# Substitutions in a nanobody against a UTRA domain-containing protein

The target is a UTRA domain-containing protein from Streptomyces olivaceoviridis.

Target sequence: MRTPLAPPPPPGGPPPPPPGGGAGGGGGRPPPPHDTVIRLERLRSDGDDPLVYSVASIVRDAIPGPVRHFDWSGSLSDMLAAHGHPPVSSAARLSAVELPEDVQRRYSLGGFGPWLLISETVITPAGRPVLYAEDYHRGDAFAFNVLRR

Starting nanobody, numbered sequentially along the chain: QVQLQESGGGLVQAGGSLRLSCAASGRTSSIKDMGWFRQAPGKEREFVAAVLFIRSITYYADSVKGRFTISRDNAKNTVFLQMNSLKPEDTAVYYCAGNTYGLNFDDPEFYNYWGKGTQVTVSS

A model of the two together, with the target as the first chain:
Amino acid sequence: MRTPLAPPPPPGGPPPPPPGGGAGGGGGRPPPPHDTVIRLERLRSDGDDPLVYSVASIVRDAIPGPVRHFDWSGSLSDMLAAHGHPPVSSAARLSAVELPEDVQRRYSLGGFGPWLLISETVITPAGRPVLYAEDYHRGDAFAFNVLRR
Amino acid sequence: QVQLQESGGGLVQAGGSLRLSCAASGRTSSIKDMGWFRQAPGKEREFVAAVLFIRSITYYADSVKGRFTISRDNAKNTVFLQMNSLKPEDTAVYYCAGNTYGLNFDDPEFYNYWGKGTQVTVSS
């Protein structure tokens, strides 16, 4: 199994915005609480088998323009680099956790046992933190090899 | 590089039913979920329903729960919206939408593919 930072973005540009699309949430839901960040939830899978649940907080002004103009399925690091914020380092923490109960209910992710959480802050050459990510990997689908000397 | 086409809209009396279809074509392998939004004249676009392709998990706006059902034909990248017990306040242009990462399903800002819309009119 592969655990990429993100797949490459798909070819082509974003479609034109639809009529009446805009800021503020659709369907009466409140807008996301990210005036200074974009909060992105992603679920990576192998067919119907969920593997990684991700929450990313991306500094809003690092990717200027309407959110709908971007393909959020691809590499966030590549997107940041394309906008002049190339990542140069990150600090990551690994933890064994349970997936939050509300996430389990909302996305039917219960019953998969413990998850490996990788919490990561990504920094540009100017020392600017531009991305904070929490990636929950299924414990039964992920292996981490460490060589000790 | 994905095109979405809605069909099935029209005029119906209150209490009646309609079934909307949305067919996806082009490079559809990247689509992780599809949803329905609607916009009445003078109002903002609002979320109606969505289906995550993984495990076919469905979501509904509170205003349509119990009356509307979203479903998917897995083989054809087609979703349907069965609308029962229609009310005059359901009158709107209904838009099909698709996104490539499968979550943030009720925020239209996170949908990167949109149909042209189909009119639904519910007479009293």

Every structure and every effect on binding described here comes from computation, not from an experiment.

## Variant 1: L103H

The binder's L103, in CDR3, lies against target E41, R42, L43, Y53 and Y107. Once L103H is made, the predicted interaction is undermined relative to the parent sequence, meaning the best design so far.

Histidine keeps the first three contacts but loses both tyrosines, suggesting that this partly aromatic site prefers a nonpolar side chain. The parent sequence changes only when a variant improves on it, so leucine stays.

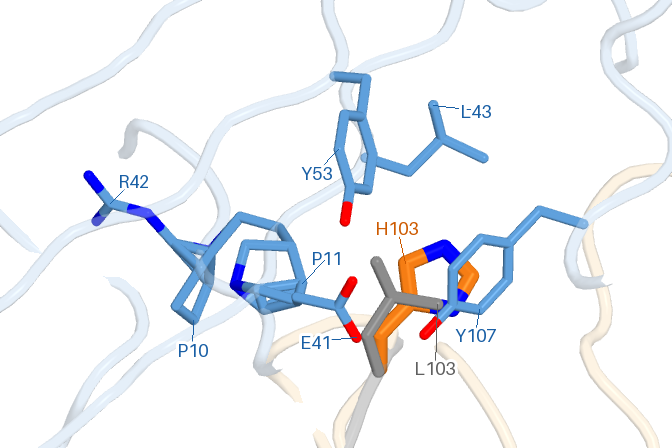
L103H near target E41, R42, L43, Y53 and Y107, with the old side chain gray, the new one orange and target residues blue. In every panel, a dashed line is a polar contact in that particular model; only those that persist from model to model count as bonds in the text.

## Variant 2: R27F

The binder's R27, in CDR1, has no stable contact with the target. Introduce R27F and what you get is essentially no shift in predicted binding.

The pose moves, but phenylalanine finds no partner either, which probably explains the indifference.

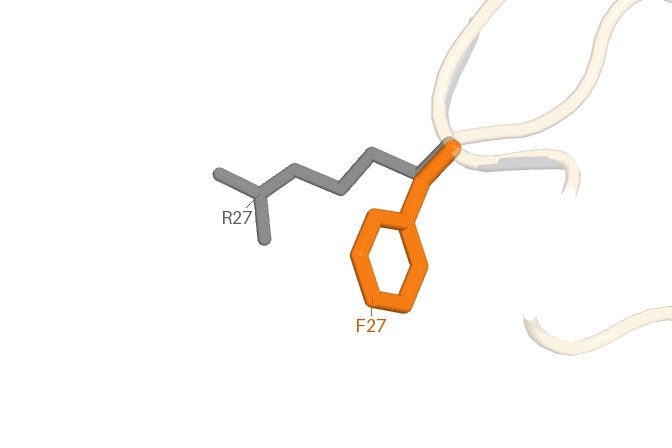
R27F, with the old binder laid onto the new pose and no target residue close enough to draw.

## Variant 3: Y59R + Y101F

The binder's Y59, in CDR2, rests on target R106 and Y107 and hydrogen-bonds to the R106 backbone. Its Y101, in CDR3, touches target R42 and W72. Carrying Y59R + Y101F, the nanobody is predicted to bind much like the parent sequence.

In a shifted pose, arginine hydrogen-bonds to target S108 and the R105 and R106 backbones, while phenylalanine meets target L40, W72 and S73. New hydrogen bonds may offset lost packing. Neither substitution is kept.

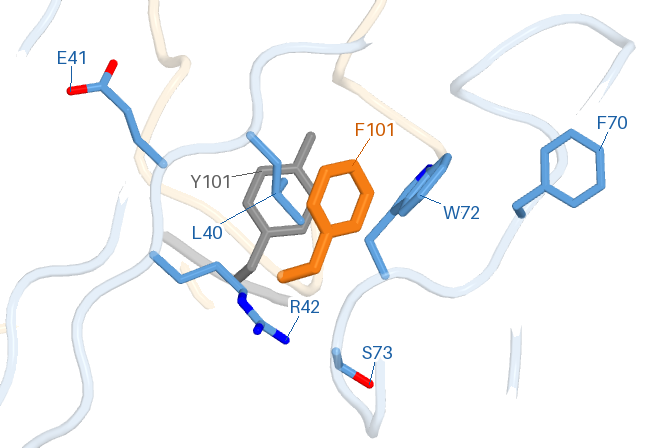
Y101F with target L40, R42, W72 and S73.

## Variant 4: R27I + E109Y

The binder's R27 has no steady partner, whereas its E109, in CDR3, touches target G22 and holds target R68 through a salt bridge and a backbone hydrogen bond. Here the binder carries R27I + E109Y and is predicted to underperform the parent sequence.

The pose shifts, isoleucine stays unengaged, and tyrosine lies against target P19. Losing the links to R68 is the likely cause, although the two substitutions are not separated.

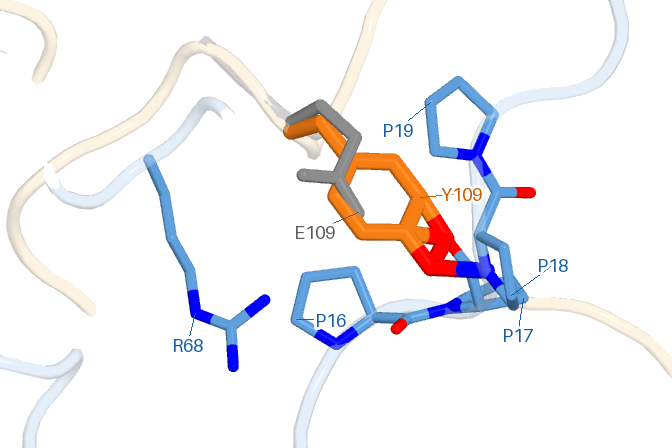
E109Y near target P19 and R68, with the old binder laid onto the new pose.

## Variant 5: F105I

The binder's F105, in CDR3, leans on target Y107. Where F105I is made, predicted affinity climbs, and the substitution enters the parent sequence.

Isoleucine only grazes target R106, so its contacts do not explain the gain. The pose shifts, and perhaps the smaller side chain lets the loop settle better.

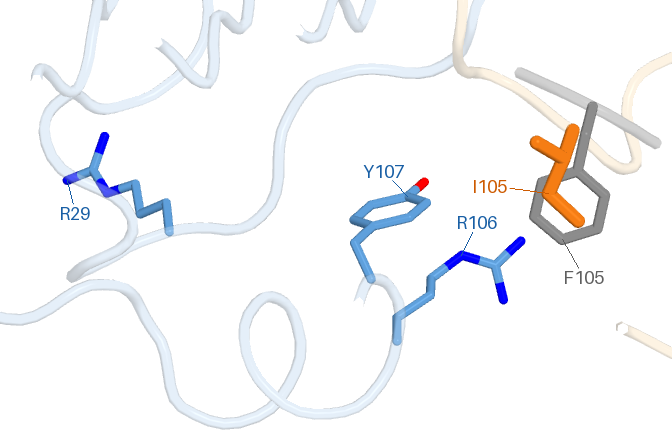
F105I with target R29, R106 and Y107.

## Variant 6: Y59F + Y101H

The binder's Y59 retains its contacts with target R106 and Y107. Its Y101 now lies along target F70, D71 and W72, hydrogen-bonding to the F70 backbone. Once Y59F + Y101H is made, the modelled interaction is strengthened, and both are carried forward.

Phenylalanine keeps the packing without the hydrogen bond. In the shifted pose, histidine meets target L40, R42 and W72 and bonds to the E41 backbone, while binder N112 gains a hydrogen bond to the target R68 backbone. A better-seated CDR3 may be responsible, but neither substitution can be credited alone.

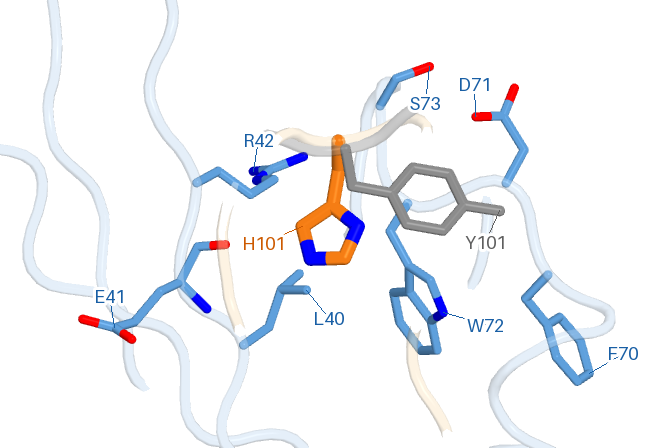
Y101H with target L40, E41, R42, F70, D71 and W72.

## Variant 7: R55I

The binder's R55, in CDR2, touches target D48 and P50, with hydrogen bonds from its backbone to D48 and from its side chain to the target S108 backbone. Introduce R55I and what you get is a steep decline in predicted binding.

The nanobody adopts a different pose, with isoleucine against target A91. Arginine's long, polar reach probably helps fix CDR2 in place.

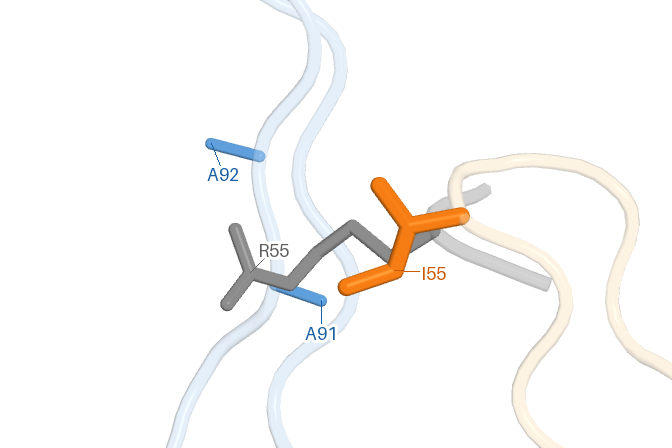
R55I near target A91 and A92, with the old binder laid onto the new pose.

## Variant 8: R55L

The parent sequence still has R55 spanning target D48 and S108. Carrying R55L, the nanobody is expected to be a far weaker binder.

Leucine also ends up beside target A91 in a different pose. Two differently branched nonpolar residues fare alike, pointing to the loss of arginine's length, charge or hydrogen bonding.

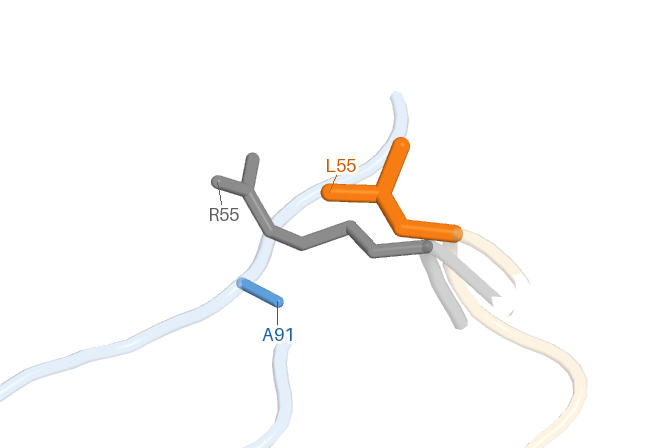
R55L near target A91, with the old binder laid onto the new pose.

## Variant 9: H101N

The binder's H101 contacts target L40, R42 and W72 and bonds to the E41 backbone. Here the binder carries H101N and roughly matches the parent sequence in computed binding.

As the pose shifts, asparagine touches target W72 and hydrogen-bonds to the F70 and W72 backbones, and binder L103 gains a backbone bond with target E41. One set of contacts apparently replaces another. Histidine stays.

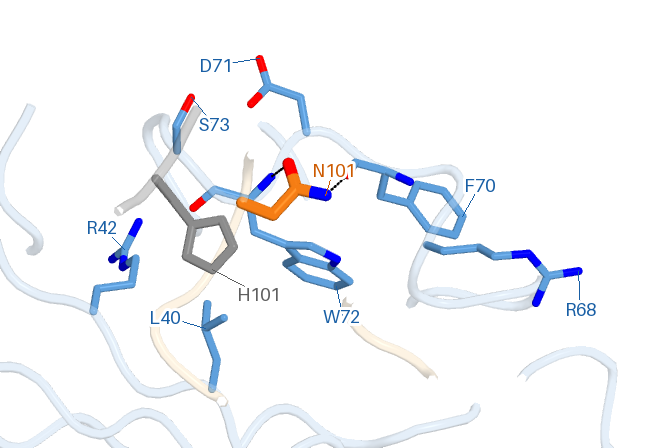
H101N with target L40, R42, F70 and W72.

## Variant 10: L103F

The binder's L103 still sits among target E41, R42, L43, Y53 and Y107. Where L103F is made, modelled affinity falls.

Phenylalanine makes a backbone hydrogen bond with target E41 but loses Y53, and the shifted pose costs binder N112 its bond to target R68. Both rings tried here lose Y53, so leucine's shape probably matters alongside its hydrophobicity.

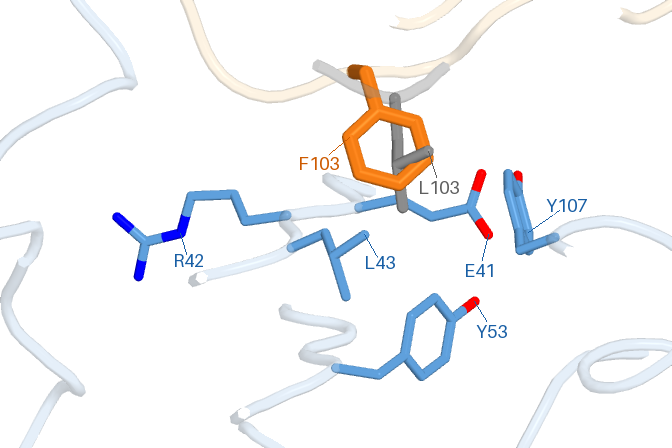
L103F with target E41, R42, L43, Y53 and Y107.

## Variant 11: D33L

The binder's D33, in CDR1, makes no lasting target contact. Once D33L is made, the predicted interaction is strengthened, and leucine joins the parent sequence.

Leucine has no steady partner either, but binder T100 gains a hydrogen bond to target D71, and binder I105 now rests on target Y107. The effect seems indirect, perhaps through the positioning of CDR3.

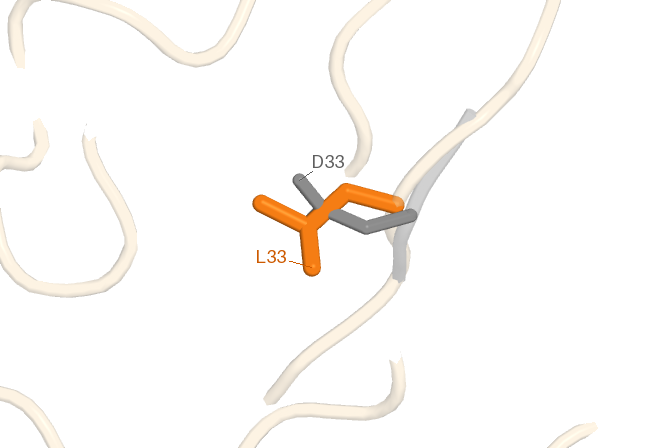
D33L, with the old binder laid onto the new pose and no target residue near enough to draw.

## Variant 12: I57D + F110D

The binder's I57, in CDR2, touches target Y107 and S108, and its F110, in CDR3, covers target I38, L40 and V67. Introduce I57D + F110D and what you get is a large decline in computed binding.

The nanobody cannot be placed reliably, so its new contacts are unknown. Burying carboxylates against largely nonpolar surfaces is probably costly, though each substitution's share is unresolved.

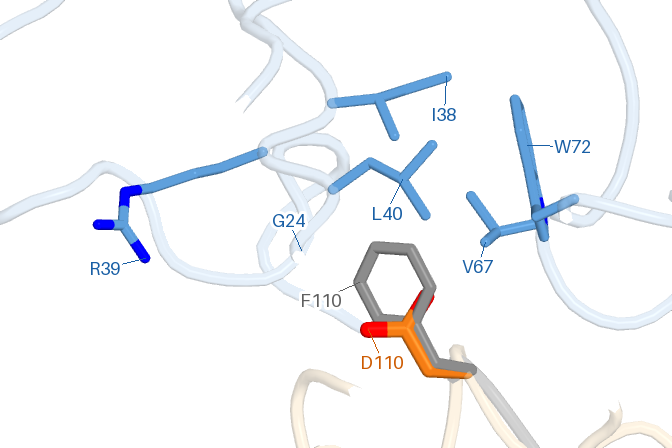
F110D near target I38, L40 and V67, with the variant laid onto the earlier design's pose.

## Variant 13: H101W + Y111H

The binder's H101 lies against target L40, R42 and W72, while its Y111, in CDR3, just brushes target R68. Carrying H101W + Y111H, the nanobody is predicted to bind about as well as the parent sequence.

Tryptophan adds target D71 and a backbone hydrogen bond with target L43, and H111 remains marginal. The shifted pose adds contacts from binder E109 and F110 to target R68 and R39, respectively, but binder N112 loses its bonds to the target R68 and F70 backbones. Gains and losses plausibly cancel, and neither substitution is kept.

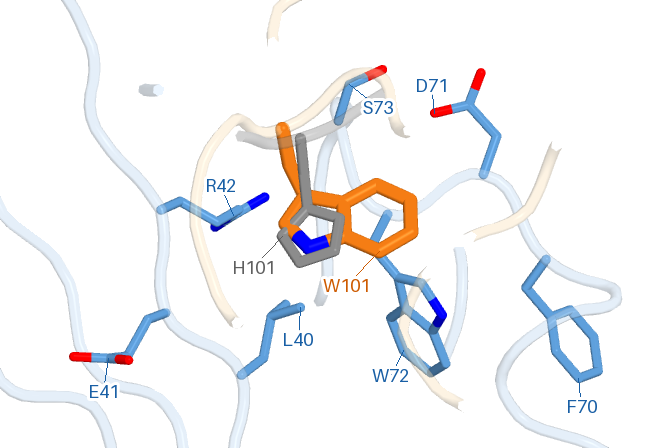
H101W with target L40, R42, D71 and W72.

## Variant 14: F110N

The binder's F110 covers the nonpolar patch of target I38, L40 and V67. Here the binder carries F110N and underperforms the parent sequence in modelled binding.

Asparagine only skims target R39, L40 and V67, and binder I105 leaves target Y107 as the pose shifts. A small polar amide is probably a poor cover for this patch.

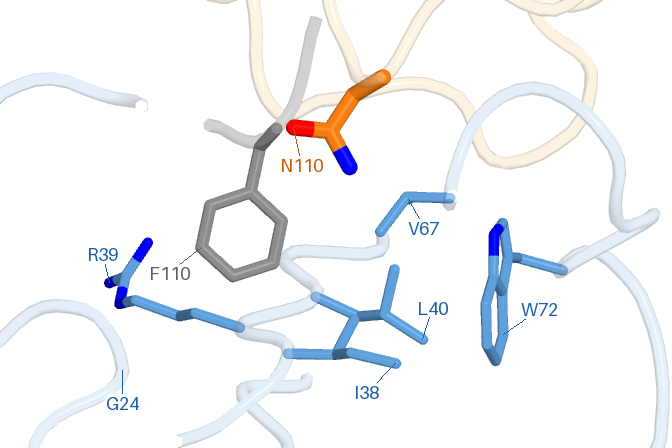
F110N with target I38, R39, L40 and V67.

## Variant 15: F110G + Y111L

The binder's F110 occupies that same patch, and its Y111 lightly touches target R68. Where F110G + Y111L is made, predicted affinity drops sharply.

Glycine has no stable contact, while leucine still grazes R68. The pose shifts, and binder T100, I105 and E109 lose their links to target D71, Y107 and R68, respectively. Removing the ring and adding flexibility may unseat CDR3, although Y111L could contribute.

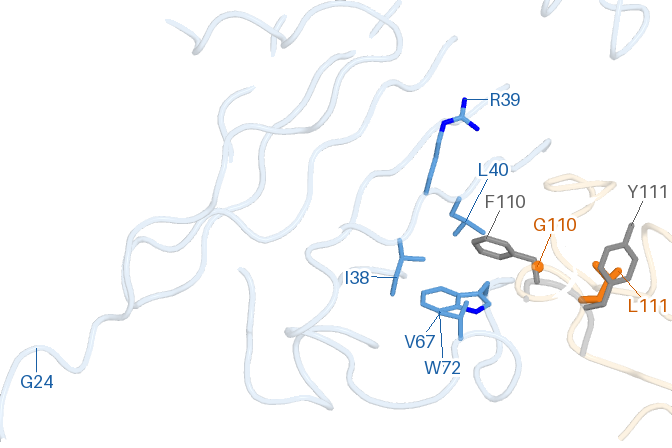
F110G + Y111L with target I38, L40, V67 and W72.

## Variant 16: D107N

The binder's D107, in CDR3, has no consistent target partner. Once D107N is made, the computed interaction is preserved much as in the parent sequence.

Asparagine is equally unengaged, so this charge appears to matter little. Aspartate stays.

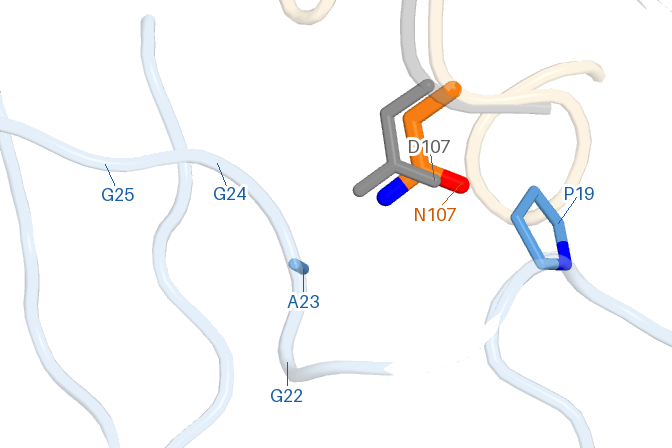
D107N with target P19, G22, A23, G24 and G25.

## Variant 17: E109S

The binder's E109 now holds target R68 only through a hydrogen bond between their backbones. Introduce E109S and what you get is a decline in predicted binding.

Serine keeps that bond, so the contacts do not explain the loss. Glutamate may offer a longer-range attraction to the arginine, which would also fit the result with R27I + E109Y.

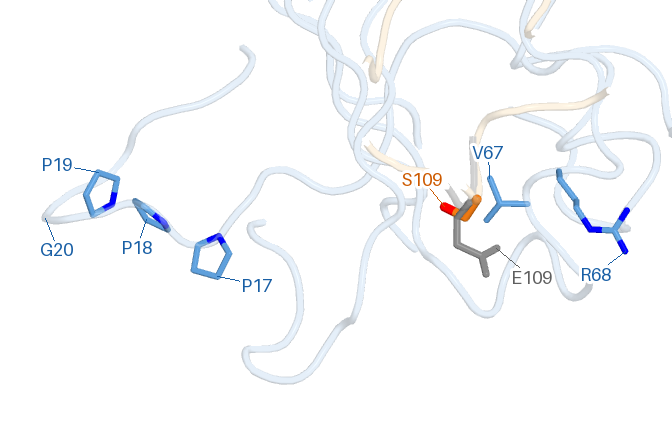
E109S with target P18, P19, V67 and R68.

## The resulting design and the target's preferences

The best design carries D33L + Y59F + Y101H + F105I. It is predicted to bind far better than the starting nanobody, and its interface is modelled with confidence.

Final sequence: QVQLQESGGGLVQAGGSLRLSCAASGRTSSIKLMGWFRQAPGKEREFVAAVLFIRSITFYADSVKGRFTISRDNAKNTVFLQMNSLKPEDTAVYYCAGNTHGLNIDDPEFYNYWGKGTQVTVSS

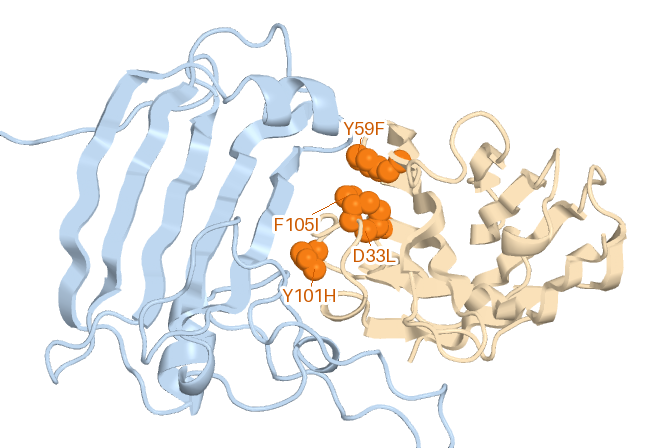
The whole final complex, with the target pale blue, the binder pale orange and side chains that differ from the start as orange spheres.

In the binder's CDR2, the predictions favor arginine at 55, linking target D48 and S108. Nonpolar residues flank it: I54 against target L43, and I57 and F59 around target Y107.

In CDR3, they favor leucine at 103 beside target Y53, phenylalanine at 110 over target I38, L40 and V67, glutamate at 109 near target R68, and isoleucine over phenylalanine at 105. Position 101, beside target W72, appears tolerant of varied side chains. Binder T100, N104 and N112 supply hydrogen bonds, and binder D106 forms a salt bridge with target R106, though none of these is tested by substitution. Outside the direct contacts, leucine is favored over aspartate at binder position 33.

The predictions argue against aliphatic replacements for the binder's R55, rings at 103, small or polar residues at 110, and giving up E109.